Reshaping a nanobody's interface with AcpK

The starting design is a nanobody modelled against a mostly helical face of AcpK, an acyl carrier protein of polyketide biosynthesis from Actinomycetes. All structures here are computer models, and every effect on binding is predicted from them rather than measured.

Target sequence: MNEAEIFALIRAQLIEIVPEAADVEITLDHSMRDLGANSIDRMDVVITVQDELGIKVPNAELTRANDLRSLVELFSAHASAHA

Starting nanobody: EVKLVESGGGLVQPGGSLRLSCAASGGTSGILLMGWYRQTPGKQRDLVADIVRIGFTNYGDSVKGRFTISRDNTKNTVYLQMNSLKPEDTAVYYCARLDASNVRRGGYTYDYWGQGTQVTVSS

Here is the predicted structure of the unmutated complex.
């Protein structure tokens, strides 16, 4: 799954959990926090996306990803290594 | 039995610092979320900070940049480092806890609350 597909997956899960996030055009420079996700929402998104990708990312790496670009890059790196 | 033990409150001058601790014990499903709320007489409890088990945090607008929440998962303890304290931070601070088995669709409420610890910021 390429980065564009990973971004689309994250966006879809974020909108499912925080419907108000669909009120703006979500970009790679947004953070989930700025789009209205509380700490549980953000945890739910990253856990669900990891499950969909079949990967397990260390929590310390997840907490350092401060925008959607960083998160996409992080998931992409782990998905490539999983193969 | 679930217990929450708060400590670290007290009297401090404006501009000062305090560190609150909340030690959690008991329960059957593990702790999903811990947090700090504060309340002044006649008002509702306001979010100060929370942290989920994977480390994501959330802060109330009035404390961003001044307060830091952290968690020691090996001790089930959360800490609130409060810097640059203002008289407006004077309140009773409550620790709160949500366990994983109690999460509900459409939102959540904390399952357990501490008895509260007084923080007073006064010259």
């Amino acid at each position: 799954m390429n980065e564009a597909e990973i971004f689309a997956l994250i966006r879809a899960q974020l909108i499912e959990i925080v419907p108000e996030a669909a009120d703006v055009e979500i970009t790679l420079d947004h953070s989930m926090r700025d789009l209205g996700a509380n700490s549980i929402d953000r945890m739910d998104v990253v856990i669900t996306v990891q499950d969909e990708l079949g990967i397990k990312v260390p929590n310390a790496e997840l907490t350092r990803a401060n925008d959607l670009r960083s998160l996409v890059e992080l998931f992409s790196a782990h998905a490539s290594a999983h193969a | 039995e679930v217990k929450l033990v708060e400590s670290g409150g007290g009297l401090v001058q404006p501009g000062g610092s305090l560190r609150l601790s909340c030690a959690a014990s008991g329960g059957t499903s593990g702790i999903l979320l811990m947090g700090w709320y504060r309340q002044t007489p006649g008002k509702q409890r306001d979010l100060v900070a929370d942290i989920v088990r994977i480390g994501f945090t959330n802060y109330g607008d009035s404390v961003k940049g001044r307060f830091t929440i952290s968690r020691d998962n090996t001790k089930n303890t959360v800490y609130l480092q409060m810097n640059s304290l203002k008289p407006e931070d004077t309140a009773v601070y409550y620790c709160a806890r949500l366990d994983a088995s109690n999460v509900r669709r459409g939102g959540y409420t904390y399952d357990y609350w501490g008895q509260g610890t007084q923080v007073t910021v006064s010259s």

Numbering runs sequentially along each chain, not by an antibody scheme. CDR2 supplies most of the interface. Its Phe56 lies against target Ser39, Arg42, Met43, Val46, Leu62 and Thr63, while Val52, Arg53 and Ile54 gather around target Met43. Binder Asp50 hydrogen-bonds to target Ser39, and binder Thr57 makes a backbone hydrogen bond with target Arg42. Leu32 and Leu33 of CDR1 and Tyr108 of CDR3 meet target Ile40. Each variant is compared with the reference, meaning the best design so far.

The first swap is G106R in CDR3, where the glycine has no lasting contact with the target. It is expected to enhance affinity greatly, and this variant becomes the reference. Arg106 forms salt bridges with target Glu20 and Asp41 and a hydrogen bond to the backbone of Ile17. A long, positive side chain apparently reaches an acidic patch that glycine leaves unused.

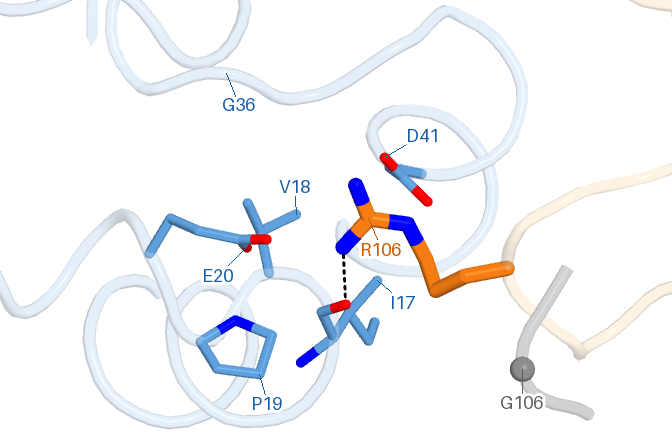
G106R near target Ile17, Glu20 and Asp41, with the old side chain gray, the new one orange and target residues blue. The close-ups each come from a single predicted structure, whose polar contacts are dashed; the discussion ignores those that don't recur across predictions.

Next, Y59A removes a CDR2 tyrosine that does not engage the target, and R106Y replaces the arginine bridging target Glu20 and Asp41. The pair is expected to reduce affinity. Neither new residue holds a contact, so the lost salt bridges are the likely cause, although Y59A may contribute.

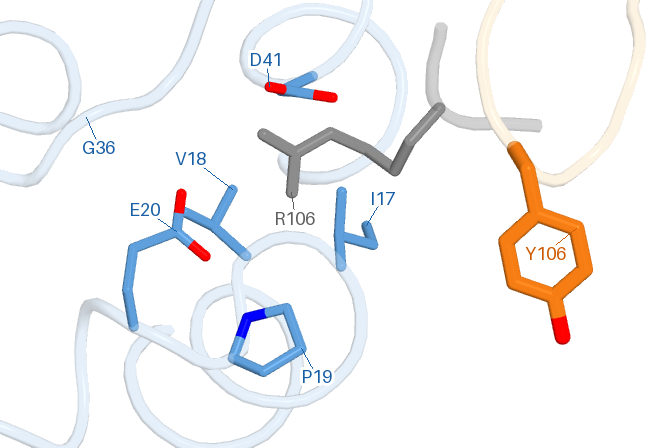
R106Y beside target Ile17, Glu20 and Asp41.

In CDR2, I54H and F56N change the isoleucine touching target Met43 and Asn59 and the ring lying among Met43, Val46 and Leu62. A large reduction in affinity is predicted. The variant cannot be placed reliably on the target, so its contacts are unknown, but polar side chains plausibly suit this largely hydrophobic patch poorly.

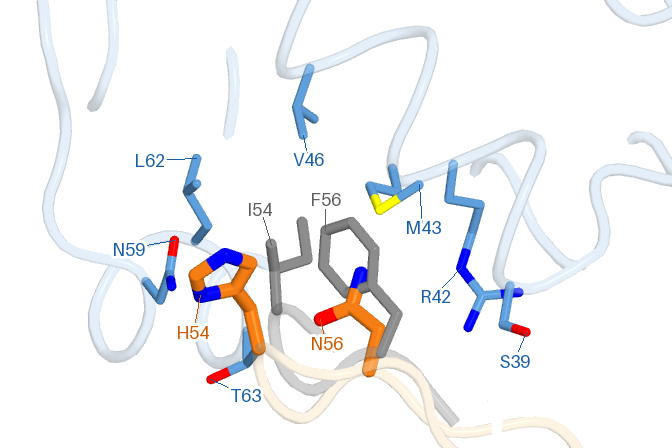
I54H and F56N laid onto the reference pose, near target Met43, Val46, Asn59 and Leu62.

R106Q and Y108F alter the salt-bridging arginine and the tyrosine resting on target Ile40. Together they are expected to reduce affinity sharply, and no dependable binding arrangement emerges. Glutamine lacks the charge that complements the acidic patch, which may explain this, though the loss of the tyrosine hydroxyl cannot be judged separately.

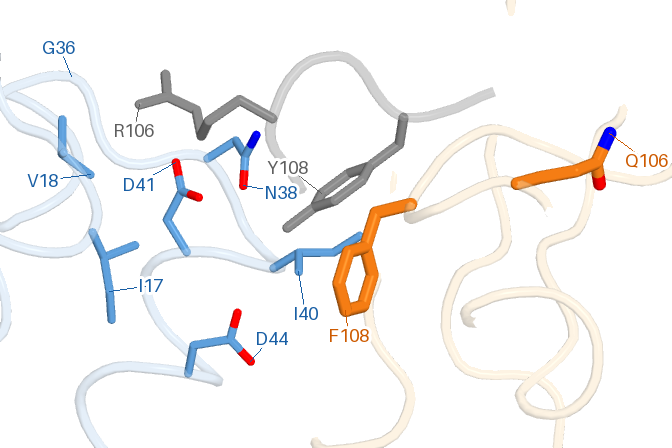
R106Q and Y108F overlaid on the reference pose, with target Ile17, Ile40 and Asp41.

Another variant combines I54S, at the contact with target Met43 and Asn59, with G55H, at a glycine that grazes target Thr63. Expected affinity falls steeply, and the nanobody's placement becomes uncertain. Serine offers less hydrophobic surface, and histidine may crowd the loop or restrict its shape. Either could be responsible.

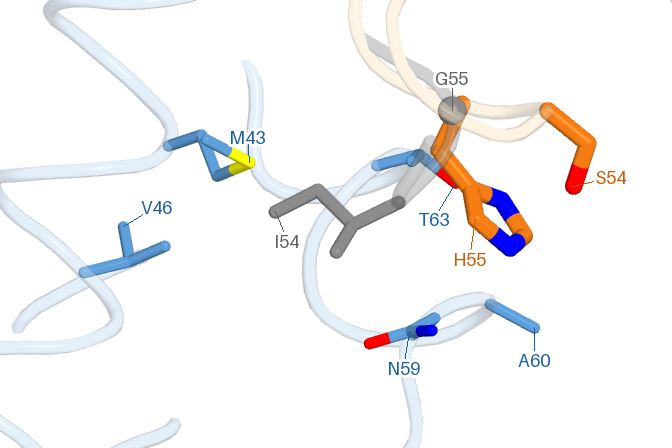
I54S and G55H superimposed on the reference pose, near target Met43, Asn59 and Thr63.

Y108V alone replaces the CDR3 ring lying on target Ile40. This swap is expected to reduce affinity. Valine still meets Ile40, but binder Arg106 loses its salt bridge to target Asp41. The tyrosine may therefore help position the loop, showing how a swap can act beyond its own contacts.

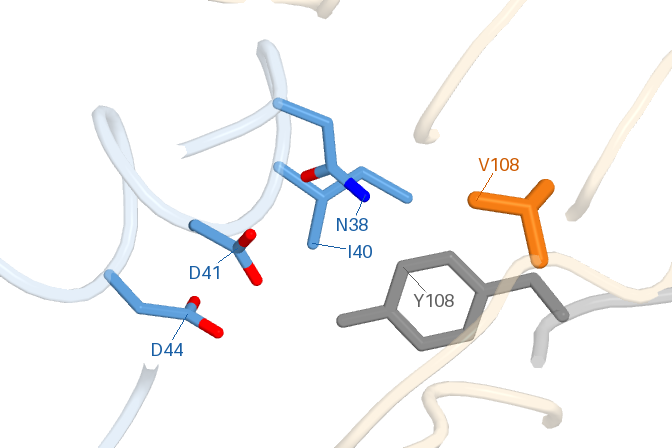
Y108V with target Asn38, Ile40, Asp41 and Asp44.

N58D changes a CDR2 asparagine that only brushes target Arg33, Asn38, Ser39 and Arg42, while S101R changes a CDR3 serine with no stable contact. The combination is expected to enhance affinity, and both swaps join the reference. Asp58 forms salt bridges with target Arg33 and Arg42, settles against Asn38 and Ser39, and hydrogen-bonds to the Ser39 backbone. Arg101 has no regular partner in this model. Charge pairing by Asp58 is the likelier explanation, although neither swap is tested alone.

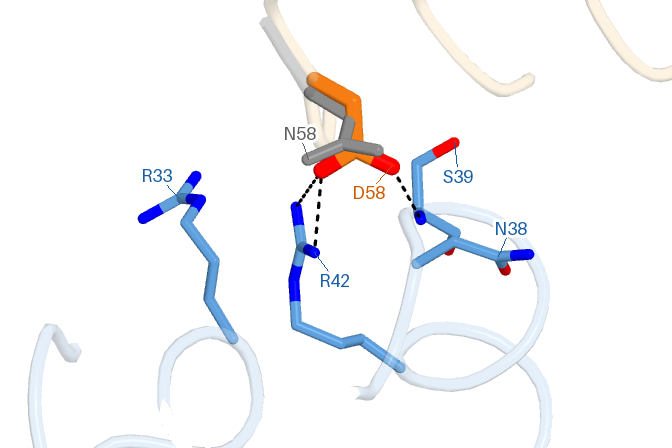
N58D among target Arg33, Asn38, Ser39 and Arg42.

V52I enlarges the valine set against target Ser39, Ile40 and Met43, and G55R replaces the glycine beside target Thr63. The prediction is much lower affinity, with no trustworthy pose. Isoleucine may overfill a snug site, or arginine may disturb a loop that relies on glycine's flexibility.

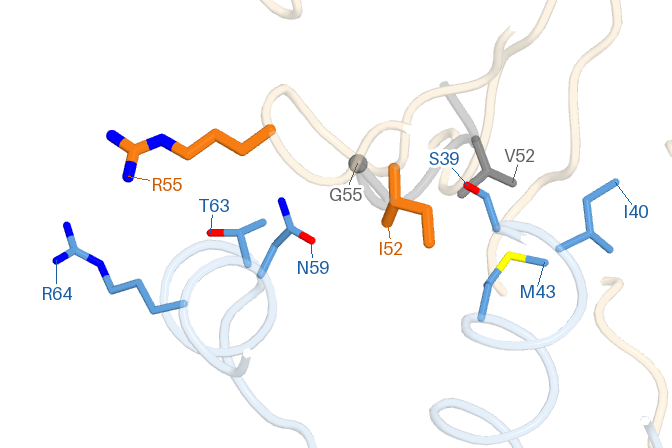
V52I and G55R near target Ser39, Ile40, Met43 and Thr63.

V52T changes that same valine, this time with I54E at the isoleucine touching target Met43 and Asn59. This pair is expected to reduce affinity greatly. Both new residues keep their predecessors' partners, so contacts alone do not explain the result. Threonine is close to valine in shape, whereas glutamate brings a charge against a methionine, making I54E the more plausible cost.

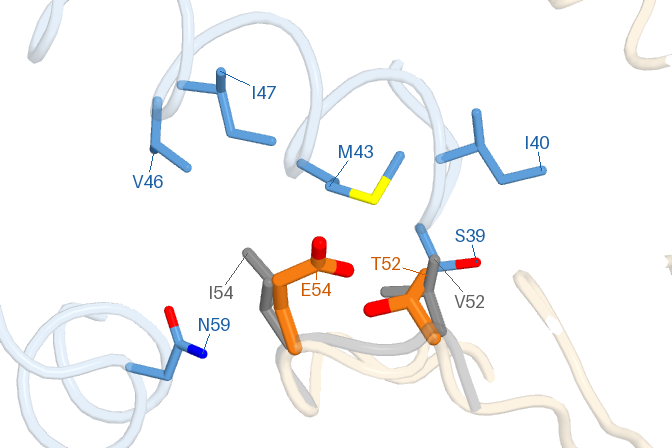
V52T and I54E with target Ser39, Ile40, Met43 and Asn59.

D50H replaces the aspartate hydrogen-bonded to target Ser39, and V52S shrinks the valine against Ser39, Ile40 and Met43. A marked drop in affinity is expected. His50 retains a hydrogen bond to Ser39, but Ser52 no longer reaches Ile40. Looser packing may be the reason, along with histidine's greater bulk and different charge.

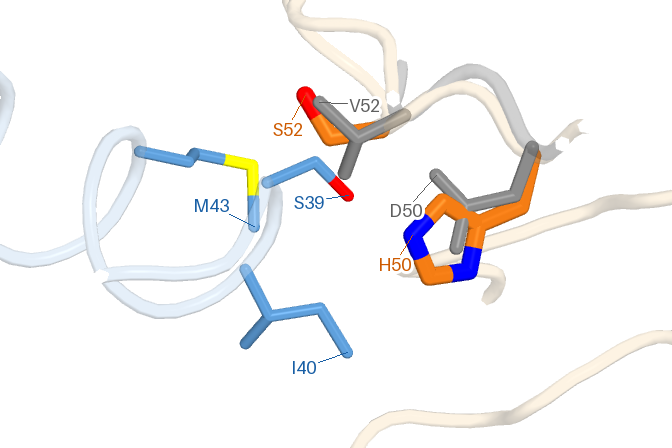
D50H and V52S beside target Ser39, Ile40 and Met43.

L32V shortens a CDR1 leucine touching target Ile40 and Met43, while R104P replaces a CDR3 arginine with no persistent contact. Predicted affinity is essentially unchanged, so the reference stays. Val32 keeps Met43 but loses Ile40, and Pro104 comes to rest on target Asp44. These changes may cancel, or both may matter little.

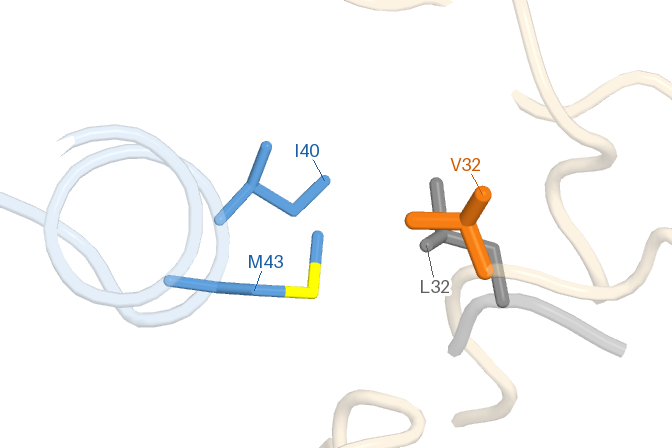
L32V next to target Ile40 and Met43.

V52F puts a ring where valine meets target Ser39, Ile40 and Met43, and R106N removes the arginine that, in the current reference, pairs with target Glu20. Affinity is expected to be far lower, and the model offers no reliable placement. Crowding at position 52 and lost charge at 106 are both reasonable explanations.

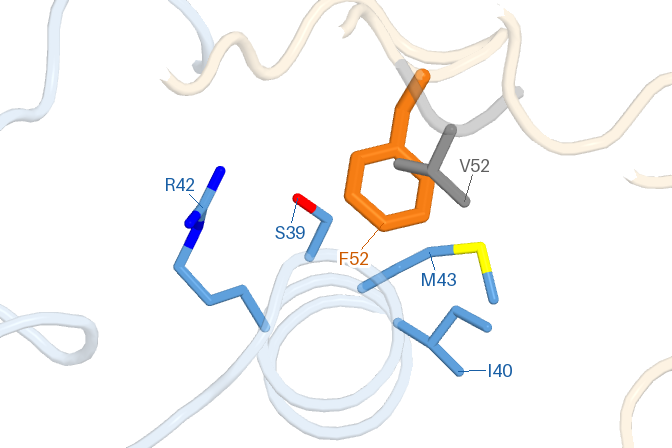
V52F with target Ser39, Ile40, Arg42 and Met43.

I31D changes a CDR1 isoleucine with no consistent target contact, and V52T returns at the valine facing target Ser39, Ile40 and Met43. This variant is expected to enhance affinity, and both swaps are carried forward. Thr52 keeps the same partners and Asp31 finds none. The new contacts appear in CDR3, where Arg101 forms a salt bridge with target Asp44 and Arg106 hydrogen-bonds to the backbone of target Gly36. The effect seems indirect and cannot be assigned to either swap. Since threonine is tolerated here, suspicion of the earlier I54E grows.

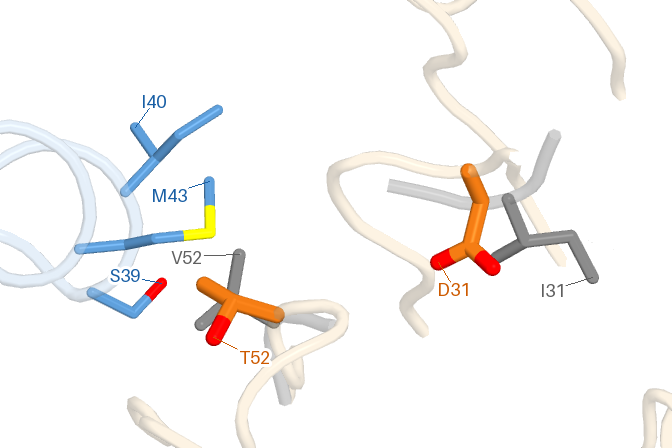
I31D and V52T, shown with target Ser39, Ile40 and Met43.

L33Q exchanges a CDR1 leucine lying against target Ile40 for glutamine. The expected result is reduced affinity, even though Gln33 still touches Ile40 and adds a hydrogen bond to target Ser39. That bond probably does not repay the cost of taking a polar amide out of water and placing it beside a hydrophobic side chain.

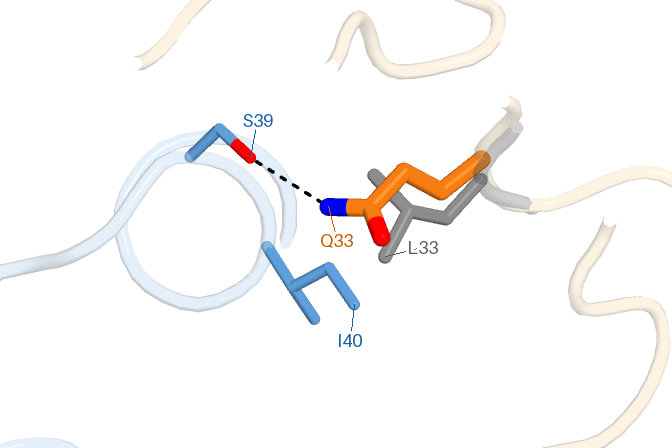
L33Q beside target Ser39 and Ile40.

R106V and Y108V come together. In the reference, Arg106 now engages target Val18, Glu20, Asp41 and the Gly36 backbone, while Tyr108 rests on target Ile40. The swaps are expected to reduce affinity. Val106 holds no contact and Val108 only skims Ile40, suggesting that valine lacks the reach for these sites, as well as the charge at 106.

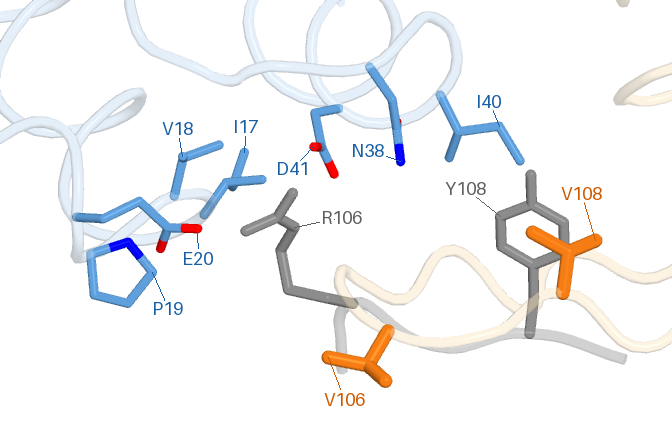
R106V and Y108V near target Val18, Glu20, Ile40 and Asp41.

F56S replaces the CDR2 ring spanning target Ser39, Arg42, Met43, Val46, Leu62 and Thr63. By itself, it is expected to reduce affinity severely. Ser56 makes only a hydrogen bond to Arg42, apparently a poor exchange for such broad packing.

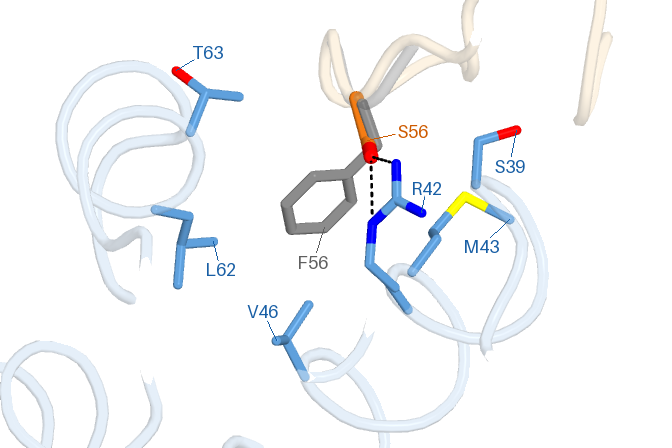
F56S among target Arg42, Met43, Val46 and Leu62.

G55D changes the glycine at the edge of target Thr63, and D58N reverts the aspartate paired with target Arg33 and Arg42. Lower affinity is predicted. Asp55 still makes only glancing contact, while Asn58 has a hydrogen bond to Arg33 in place of the salt bridges. This supports a role for negative charge at 58, though losing the glycine may also matter.

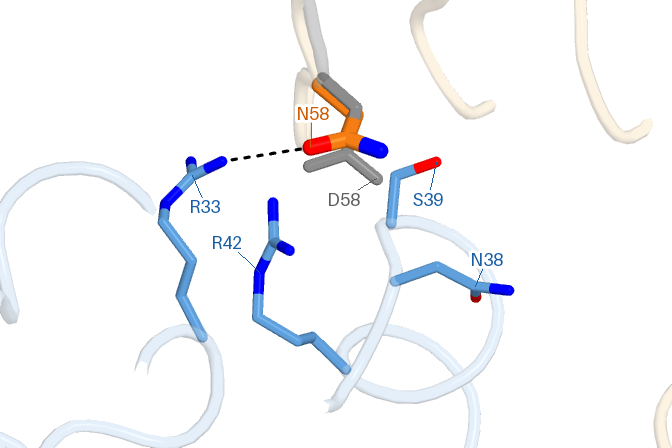
D58N with target Arg33, Asn38, Ser39 and Arg42.

The best design overall carries I31D, V52T, N58D, S101R and G106R. Its interface is modelled with confidence, and its expected affinity is far higher than that of the starting design.

Final nanobody: EVKLVESGGGLVQPGGSLRLSCAASGGTSGDLLMGWYRQTPGKQRDLVADITRIGFTDYGDSVKGRFTISRDNTKNTVYLQMNSLKPEDTAVYYCARLDARNVRRRGYTYDYWGQGTQVTVSS

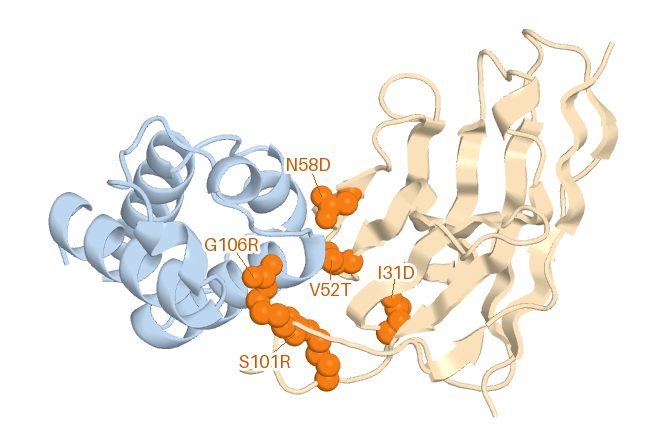
The final complex, with the target pale blue, the binder pale orange and side chains that differ from the start as orange spheres.

Against this face of AcpK, the predictions favor a hydrophobic center flanked by complementary charges. At the center, they favor a large nonpolar side chain such as binder Phe56 over target Met43, Val46 and Leu62, supported by binder Ile54 on Met43 and by binder Leu33 and Tyr108 on Ile40. Binder position 52 appears to suit a small branched residue, valine or threonine, with Asp50 nearby bonding to target Ser39.

Around that center, they favor arginine at binder position 106 for target Glu20 and Asp41, the only gain traced to a single swap, and aspartate at 58 for target Arg33 and Arg42. Binder Arg101 also pairs with target Asp41 and Asp44 in the final model.

The predictions disfavor polar replacements at binder positions 33 and 56 and valine at 108. On the less direct evidence of paired swaps, they also argue against polar residues at 54, larger or smaller ones at 52, replacing Gly55, and removing the charge at 58 or 106. A new hydrogen bond that costs a well-placed hydrophobic side chain is predicted to be a poor trade on this surface.